# Designing a nanobody against a Roadblock/LAMTOR2 domain

The target is a Roadblock/LAMTOR2 domain-containing protein from Rhodobacterales.

Target sequence: MSIVEKLDSLRAAAPGCSLAAFGDLNTRLVLRTSAARPWPQERLDELCMQAARCFASADSPGVAEHFLEEGARIDQAILLEPSEVRLFLRAPEEESDLLCVVCHSVGDFERVERLARDTVRIL

Starting nanobody sequence: QVQLVESGGGSVQAGGSLRLSCAASGNTNSPYPVGWFRQAPGKEREGVAALRASKRSLYYADSVKGRFTVSLDNAKNTVYLQMNSLKPEDTALYYCAADRYISALSIFRADKYSYWGQGTQVTVSA

Modelled complex:
């Protein structure tokens, strides 16, 4: 499956999700999207910058070295906004690879979280 | 039984930074989810940032996104709240809270947390 097809599958399984996007944290670019309505590039750029800011302190040398047992790193960040939830995941094998999921309605967030984690592993 | 003690509060001018600490003691061999909450005079207590270490997950409220960050020093059983670009509206009593089980949907629900610190005052002047 292509990256876009994988993003489409995620949104189909998560009906409250209005956007799924694949991007790169180093360049801060969104590279592929699946959306109910197209997003302006400026909104996609802002989304990617938000994700980068969420992970920035988690990657601090002192914090990252002591943060989790077994060398694990923070790989998920959630922004809780009044009208939507933004979920950011970085891939376990390529940490610059970013999956963004934006949901306007969250009936079962644990299910959305699991679907997103499965998706980011195969992008 | 988990005990939480906040420290690091104080007075700072707008634009400044502070780092709050939440030291945990007692039965802490497994990291509990930790949330940071604040309460300004006359307002309801609100969640601002949280960490679920077992899920490798950070949570931020919209009001503090990009300005506040959460981290953990596991060796000291201490969770930090780094507050940058402080504004007068950030003035509040800040609490850390922990609970054995908190879901993503409940992460900022104060009524779901069993253990609370005493609070540390943050005052941001114009």
């Amino acid at each position: 499956m292509s990256i876009v097809e994988k993003l489409d599958s995620l949104r189909a399984a998560a009906p409250g999700c209005s956007l799924a996007a694949f991007g790169d944290l180093n360049t801060r670019l969104v590279l592929r999207t699946s959306a109910a309505r197209p997003w302006p590039q400026e909104r996609l750029d802002e989304l990617c910058m938000q994700a980068a800011r969420c992970f920035a302190s988690a990657d601090s040398p002192g914090v990252a070295e002591h943060f989790l047992e077994e060398g694990a790193r923070i790989d998920q960040a959630i922004l809780l906004e009044p009208s939507e939830v933004r979920l950011f995941l970085r891939a376990p094998e390529e940490e610059s690879d970013l999956l963004c999921v934006v949901c306007h309605s969250v009936g079962d967030f644990e299910r959305v979280e699991r679907l997103a984690r499965d998706t980011v592993r195969i992008l | 039984q988990v005990q939480l003690v906040e420290s690091g509060g104080g007075s700072v001018q707008a634009g400044g930074s502070l780092r709050l600490s939440c030291a945990a003691s007692g039965n802490t061999n497994s990291p509990y989810p930790v949330g940071w909450f604040r309460q300004a005079p006359g307002k309801e207590r609100e969640g601002v940032a949280a960490l679920r270490a077992s899920k490798r997950s950070l949570y931020y409220a919209d009001s503090v996104k990009g300005r506040f960050t959460v981290s953990l020093d596991n060796a000291k059983n201490t969770v930090y709240l780094q507050m940058n670009s402080l504004k007068p509206e950030d003035t509040a009593l800040y609490y850390c809270a922990a609970d054995r089980y908190i879901s993503a949907l409940s992460i900022f629900r104060a009524d779901k947390y069993s253990y609370w610190g005493q609070g540390t005052q943050v005052t941001v002047s114009a």

Every structure and binding effect described here is computed rather than measured.

## The CDR2 strand

Problem: Is the binder substitution L58Y an upgrade over the parent, here the starting design?

Solution: No, it is predicted to be a large downgrade. In CDR2, L58 rests against target A58 and I74, while its backbone hydrogen-bonds to those of target Q76 and I78, as strands do in a sheet. The mutant cannot be placed reliably on the target. Tyrosine's rigid ring and polar hydroxyl may fit poorly where leucine sits.

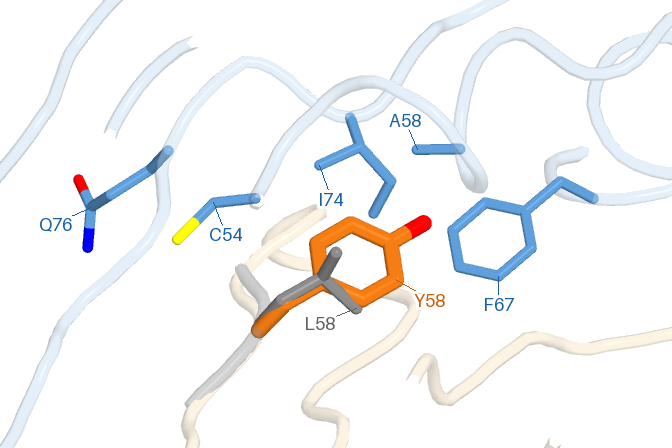
L58Y is overlaid on the parent's pose near target A58, I74 and Q76, with the old side chain gray, the new one orange and target residues blue. Dashes in these pictures mark polar contacts in a single prediction; a bond that most other predictions lack is treated as absent in the text.

Problem: Assuming the R56P + S57Y mutant were built, would it beat the parent at binding?

Solution: Probably not; it is expected to fall far short. Binder R56 forms a salt bridge with target D75 and pairs with the backbone of D75 and Q76, while binder S57 hydrogen-bonds to Q76. No dependable complex emerges for the mutant. Proline lacks a backbone NH and could disrupt the pairing, though the bulky tyrosine may also be responsible.

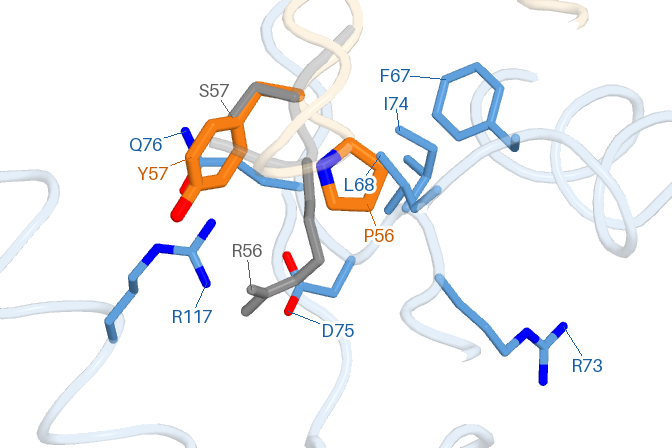
R56P + S57Y is overlaid on the parent's pose near target R73, D75 and Q76.

Problem: What happens to binding if we go with L51P?

Solution: Predicted binding gets much weaker. Binder L51, in CDR2, makes a hydrophobic contact with target F67, and the mutant has no convincing bound arrangement. Proline might both sacrifice that contact and distort the start of CDR2.

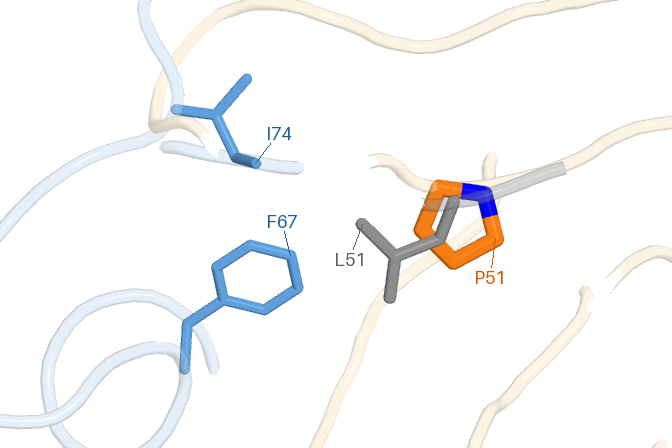
L51P is overlaid on the parent's pose near target F67 and I74.

Problem: Does the L58F + A104G mutant bind more tightly than the parent?

Solution: No, it is modelled to bind far less tightly. The parent's L58 meets target A58 and I74, and its CDR3 residue A104 meets target F109. The mutant's placement is uncertain. A ring at 58 may crowd the interface, while glycine removes a methyl group and could loosen CDR3, but the two effects cannot be separated.

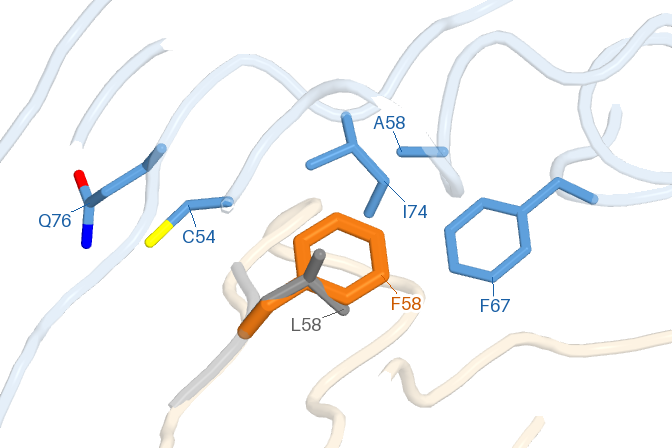
L58F is overlaid on the parent's pose near target C54, A58 and I74.

## Contacts across the three CDRs

Problem: Is binding better after S103E, or not?

Solution: Better, the prediction says, and this mutant becomes the parent. Neither serine nor glutamate at this CDR3 position keeps a stable contact with the target. Elsewhere, binder P31 gains a contact with target F67, and binder D62 with target P82. The benefit may be indirect, since the local contacts do not explain it.

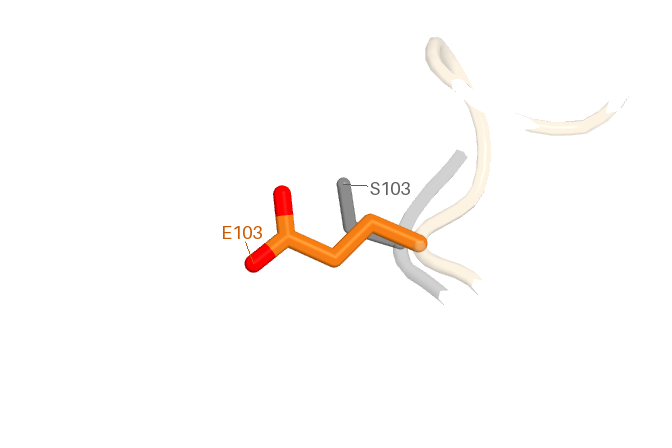
S103E is shown with no target residue near enough to be drawn.

Problem: Is L58M an upgrade over the parent?

Solution: No, it is a sideways move in predicted binding, so leucine stays. In this parent, the L58 side chain touches target I74. Methionine also reaches target C54, F55, A58 and A77 and preserves the backbone pairing. The site seems to accept a flexible hydrophobic chain, but touching more residues brings no clear gain.

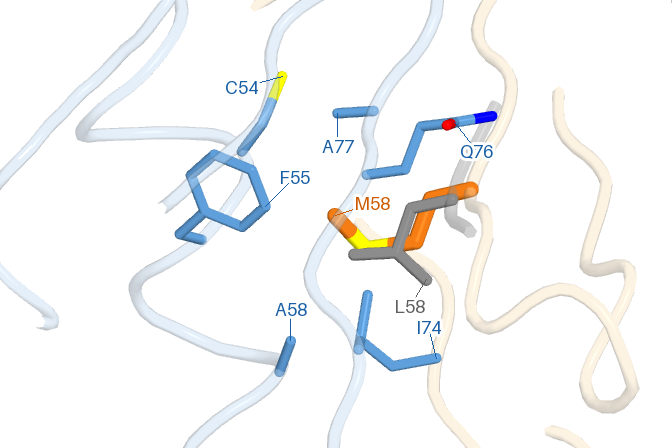
L58M is shown among target C54, F55, A58, I74 and A77.

Problem: If T28K + F108Y were built, would it beat the parent at binding?

Solution: Probably not; the prediction puts it far behind. In CDR1, binder T28 touches and hydrogen-bonds to target H66, whereas lysine finds no lasting partner. In CDR3, either ring at 108 lies against target L80. The lost hydrogen bond could be the cost, as could a new hydroxyl in a hydrophobic spot.

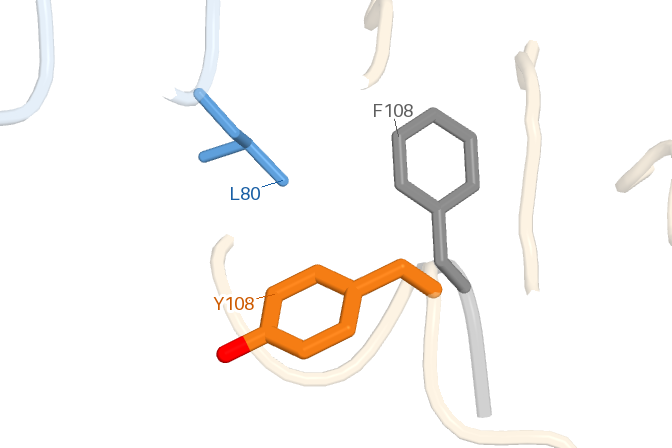
F108Y is shown beside target L80.

Problem: What does A104S do to binding?

Solution: Computed binding improves, and A104S joins S103E in the parent. Serine keeps alanine's contact with target F109 and adds a hydrogen bond to E113 on the same target helix. That bond, won with little extra bulk, plausibly explains the gain. Elsewhere, binder L51 replaces binder P31 against target F67, and binder D62 loses target P82.

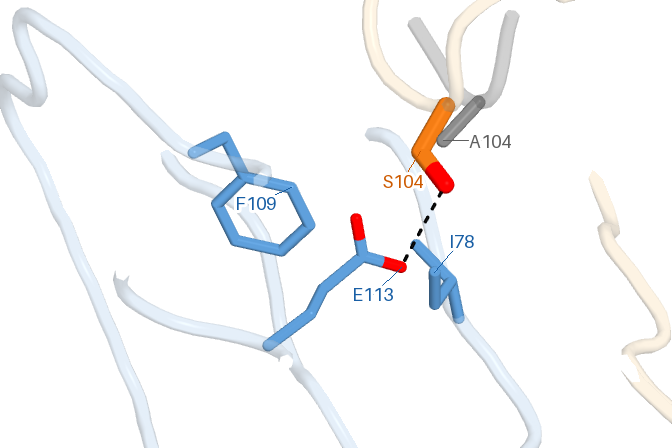
A104S is shown with target I78, F109 and E113.

Problem: Does the L105T mutant hold the target more tightly than the parent does?

Solution: No, less tightly, according to the prediction. Binder L105, in CDR3, nestles against target V85 and F109, whereas threonine only grazes target V106, F109 and E110. It is probably too short and polar for this hydrophobic patch. New contacts from binder L58 to target A77 and from binder A75 to target H66 do not compensate.

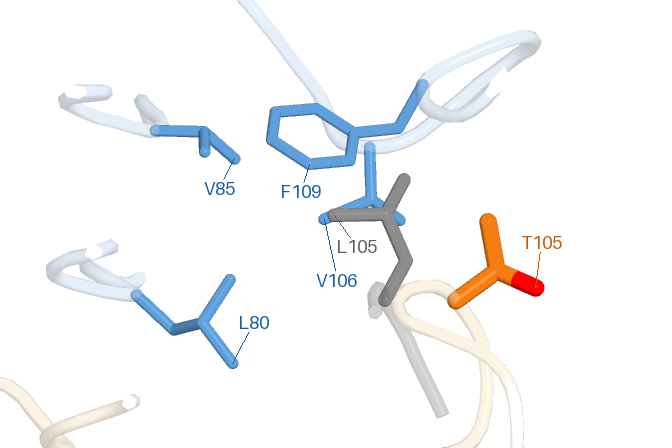
L105T is shown with target L80, V85, V106 and F109.

## CDR2 positions 51 and 56

Problem: Is binding better with L51R, or not?

Solution: It is not; it is predicted to be much worse. The parent's L51 leans on target F67, and the mutant settles into no trustworthy pose. Arginine brings length and charge to a nonpolar contact. Together with L51P, this suggests that leucine matters for meeting F67, for shaping CDR2, or both.

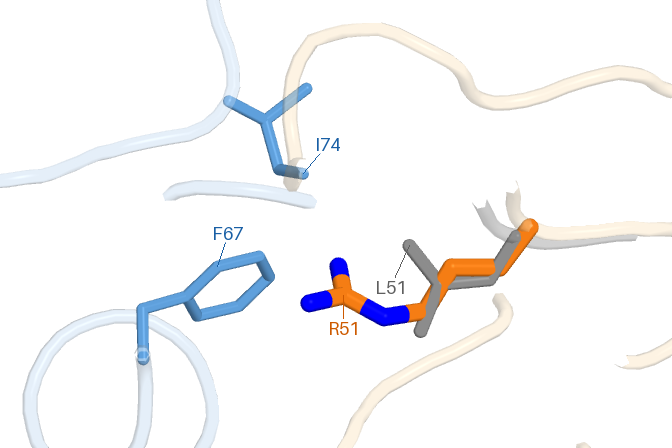
L51R is overlaid on the parent's pose near target F67 and I74.

Problem: Is R56S an upgrade for binding?

Solution: No, it is a predicted downgrade from the parent. Binder R56 lies along target R73, I74 and D75 and forms a salt bridge with D75, although it also sits near the positive target R117. Serine retains only the backbone hydrogen bonds to target D75 and Q76. Losing the packing and salt bridge apparently outweighs any relief from charge repulsion.

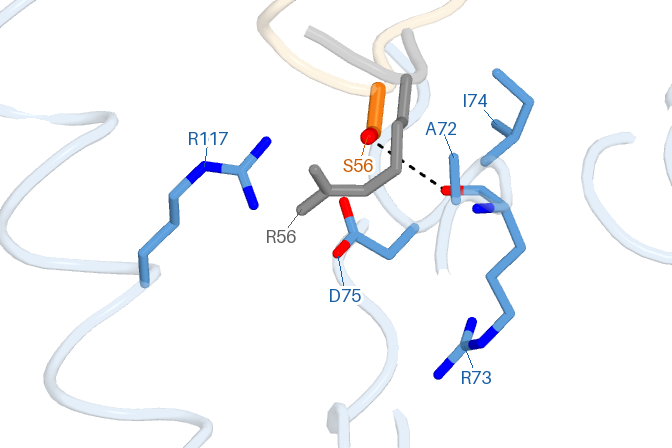
R56S is shown with target R73, I74, D75 and R117.

Problem: Assuming the R56G mutant were made, would it outdo the parent?

Solution: Probably not; its computed binding is far weaker. Like serine, glycine keeps the backbone pairing and gives up arginine's side-chain contacts. In addition, binder K55 loses its backbone hydrogen bond to target R117, and binder S57 no longer rests against target Q76. Glycine's flexibility may unsettle its neighbours, which would account for the larger penalty.

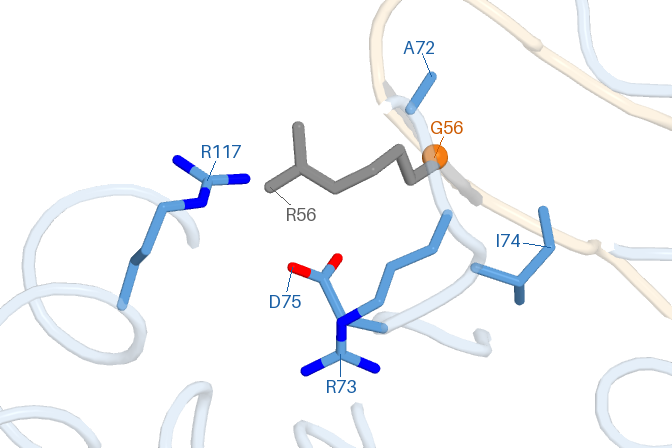
R56G is shown with target R73, I74, D75 and R117.

## CDR3 and the target helix

Problem: What happens to binding if we choose E103N?

Solution: It gets weaker in the prediction, so E103 stays. In this parent, binder E103 lies near the like-charged target E110, which asparagine just brushes. Removing that repulsion might seem helpful, so local charge does not explain the result. Shifts elsewhere may matter: binder L51 loses target F67, and binder L105 trades target V85 for V106.

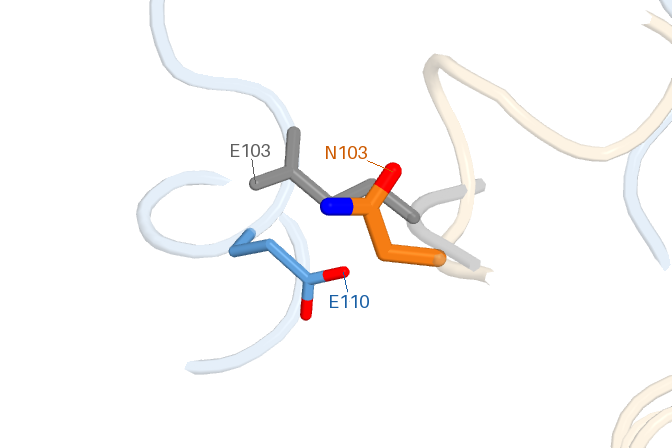
E103N is shown beside target E110.

Problem: Does the S104T mutant bind more tightly than the parent?

Solution: No, it is expected to bind about as tightly, and serine is kept. Threonine preserves the contact with target F109 and the hydrogen bond to E113. It adds a contact with target I78 and a backbone hydrogen bond to E110. Meanwhile, binder D62 gains target P82, and binder L105 loses target V85. Either small hydroxyl side chain appears to serve.

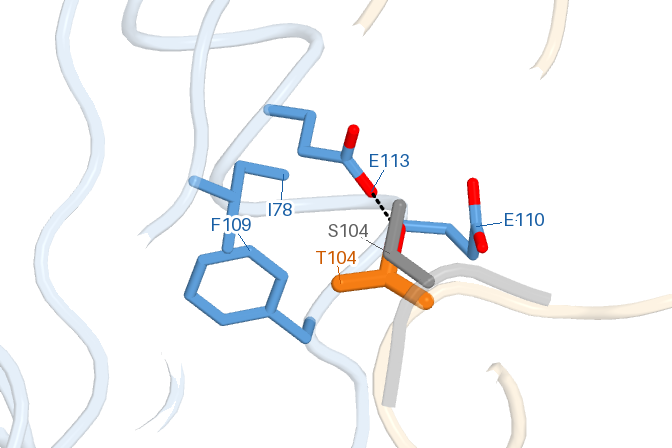
S104T is shown with target I78, F109, E110 and E113.

## Paired positions in CDR2 and CDR3

Problem: Is binding better after R56E + S104Q, or not?

Solution: No, modelled binding is far worse. The parent pairs R56 with target D75 and S104 with target E113, while the mutant's geometry is too uncertain to read. Glutamate would put a negative charge beside D75, and glutamine may be too long for the space by target F109. Either or both could be responsible.

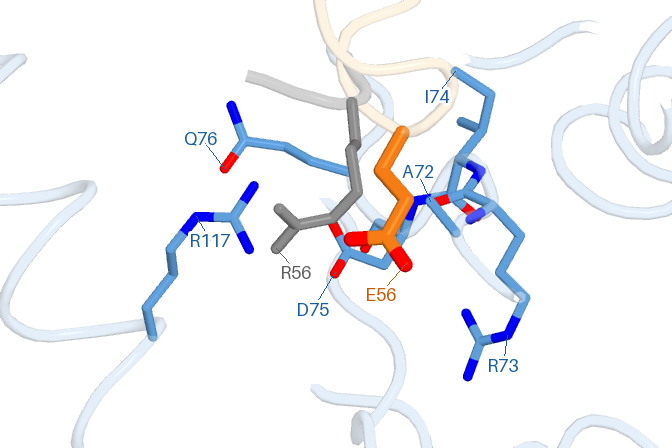
R56E is overlaid on the parent's pose near target R73, D75 and R117.

Problem: Is R56Y + L58I an upgrade over the parent?

Solution: Yes, it is a predicted upgrade, and both substitutions are kept. At binder 56, tyrosine gives up the salt bridge and the packing against target I74 and D75. It keeps target R73, gains F67 and L68, and removes a positive charge near R117. At binder 58, isoleucine keeps target I74 and exchanges A58 for C54 and A77. Both positions retain their backbone pairing, although binder L51 loses target F67. Better hydrophobic packing is a plausible cause, but neither substitution is tested alone.

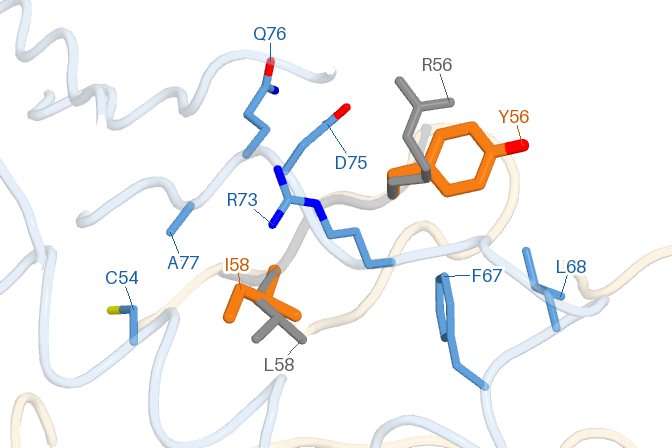
R56Y + L58I is shown with target C54, F67, L68, R73 and A77.

## The whole interface

The best design carries R56Y + L58I + S103E + A104S. It is predicted to bind far better than the starting nanobody, and its interface is modelled with confidence.

Final sequence: QVQLVESGGGSVQAGGSLRLSCAASGNTNSPYPVGWFRQAPGKEREGVAALRASKYSIYYADSVKGRFTVSLDNAKNTVYLQMNSLKPEDTALYYCAADRYIESLSIFRADKYSYWGQGTQVTVSA

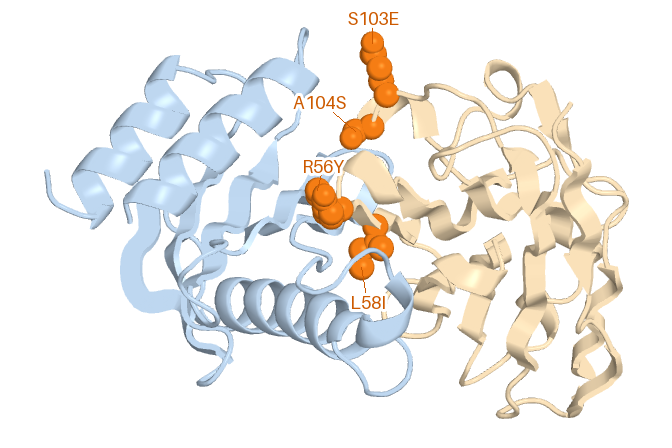
The final complex shows the target in pale blue and the binder in pale orange, with side chains changed from the start as orange spheres.

The predictions favor a binder that pairs its backbone with the target stretch from D75 to L80, through binder positions 56, 58, 60 and 62. The unchanged framework supports this pairing: binder Y60 lies against target C54 and L79, binder K65 forms a salt bridge with target E81, and binder L72 meets target F67.

In CDR2, they favor a large side chain at 56 that can lie along the target, and a nonaromatic hydrophobic one at 58. Tyrosine with isoleucine is the best pair tried, and leucine is preferred at 51. In CDR3, they favor serine or threonine at 104 to reach target E113, and leucine at 105 to cover target V85 and F109. Glutamate is preferred at 103, for reasons the contacts leave unclear.

The predictions argue against proline or arginine at binder 51, serine or glycine at 56, tyrosine at 58, asparagine at 103 and threonine at 105. R56P + S57Y, L58F + A104G, T28K + F108Y and R56E + S104Q are also strongly disfavored, although that evidence applies only to each pair as a whole.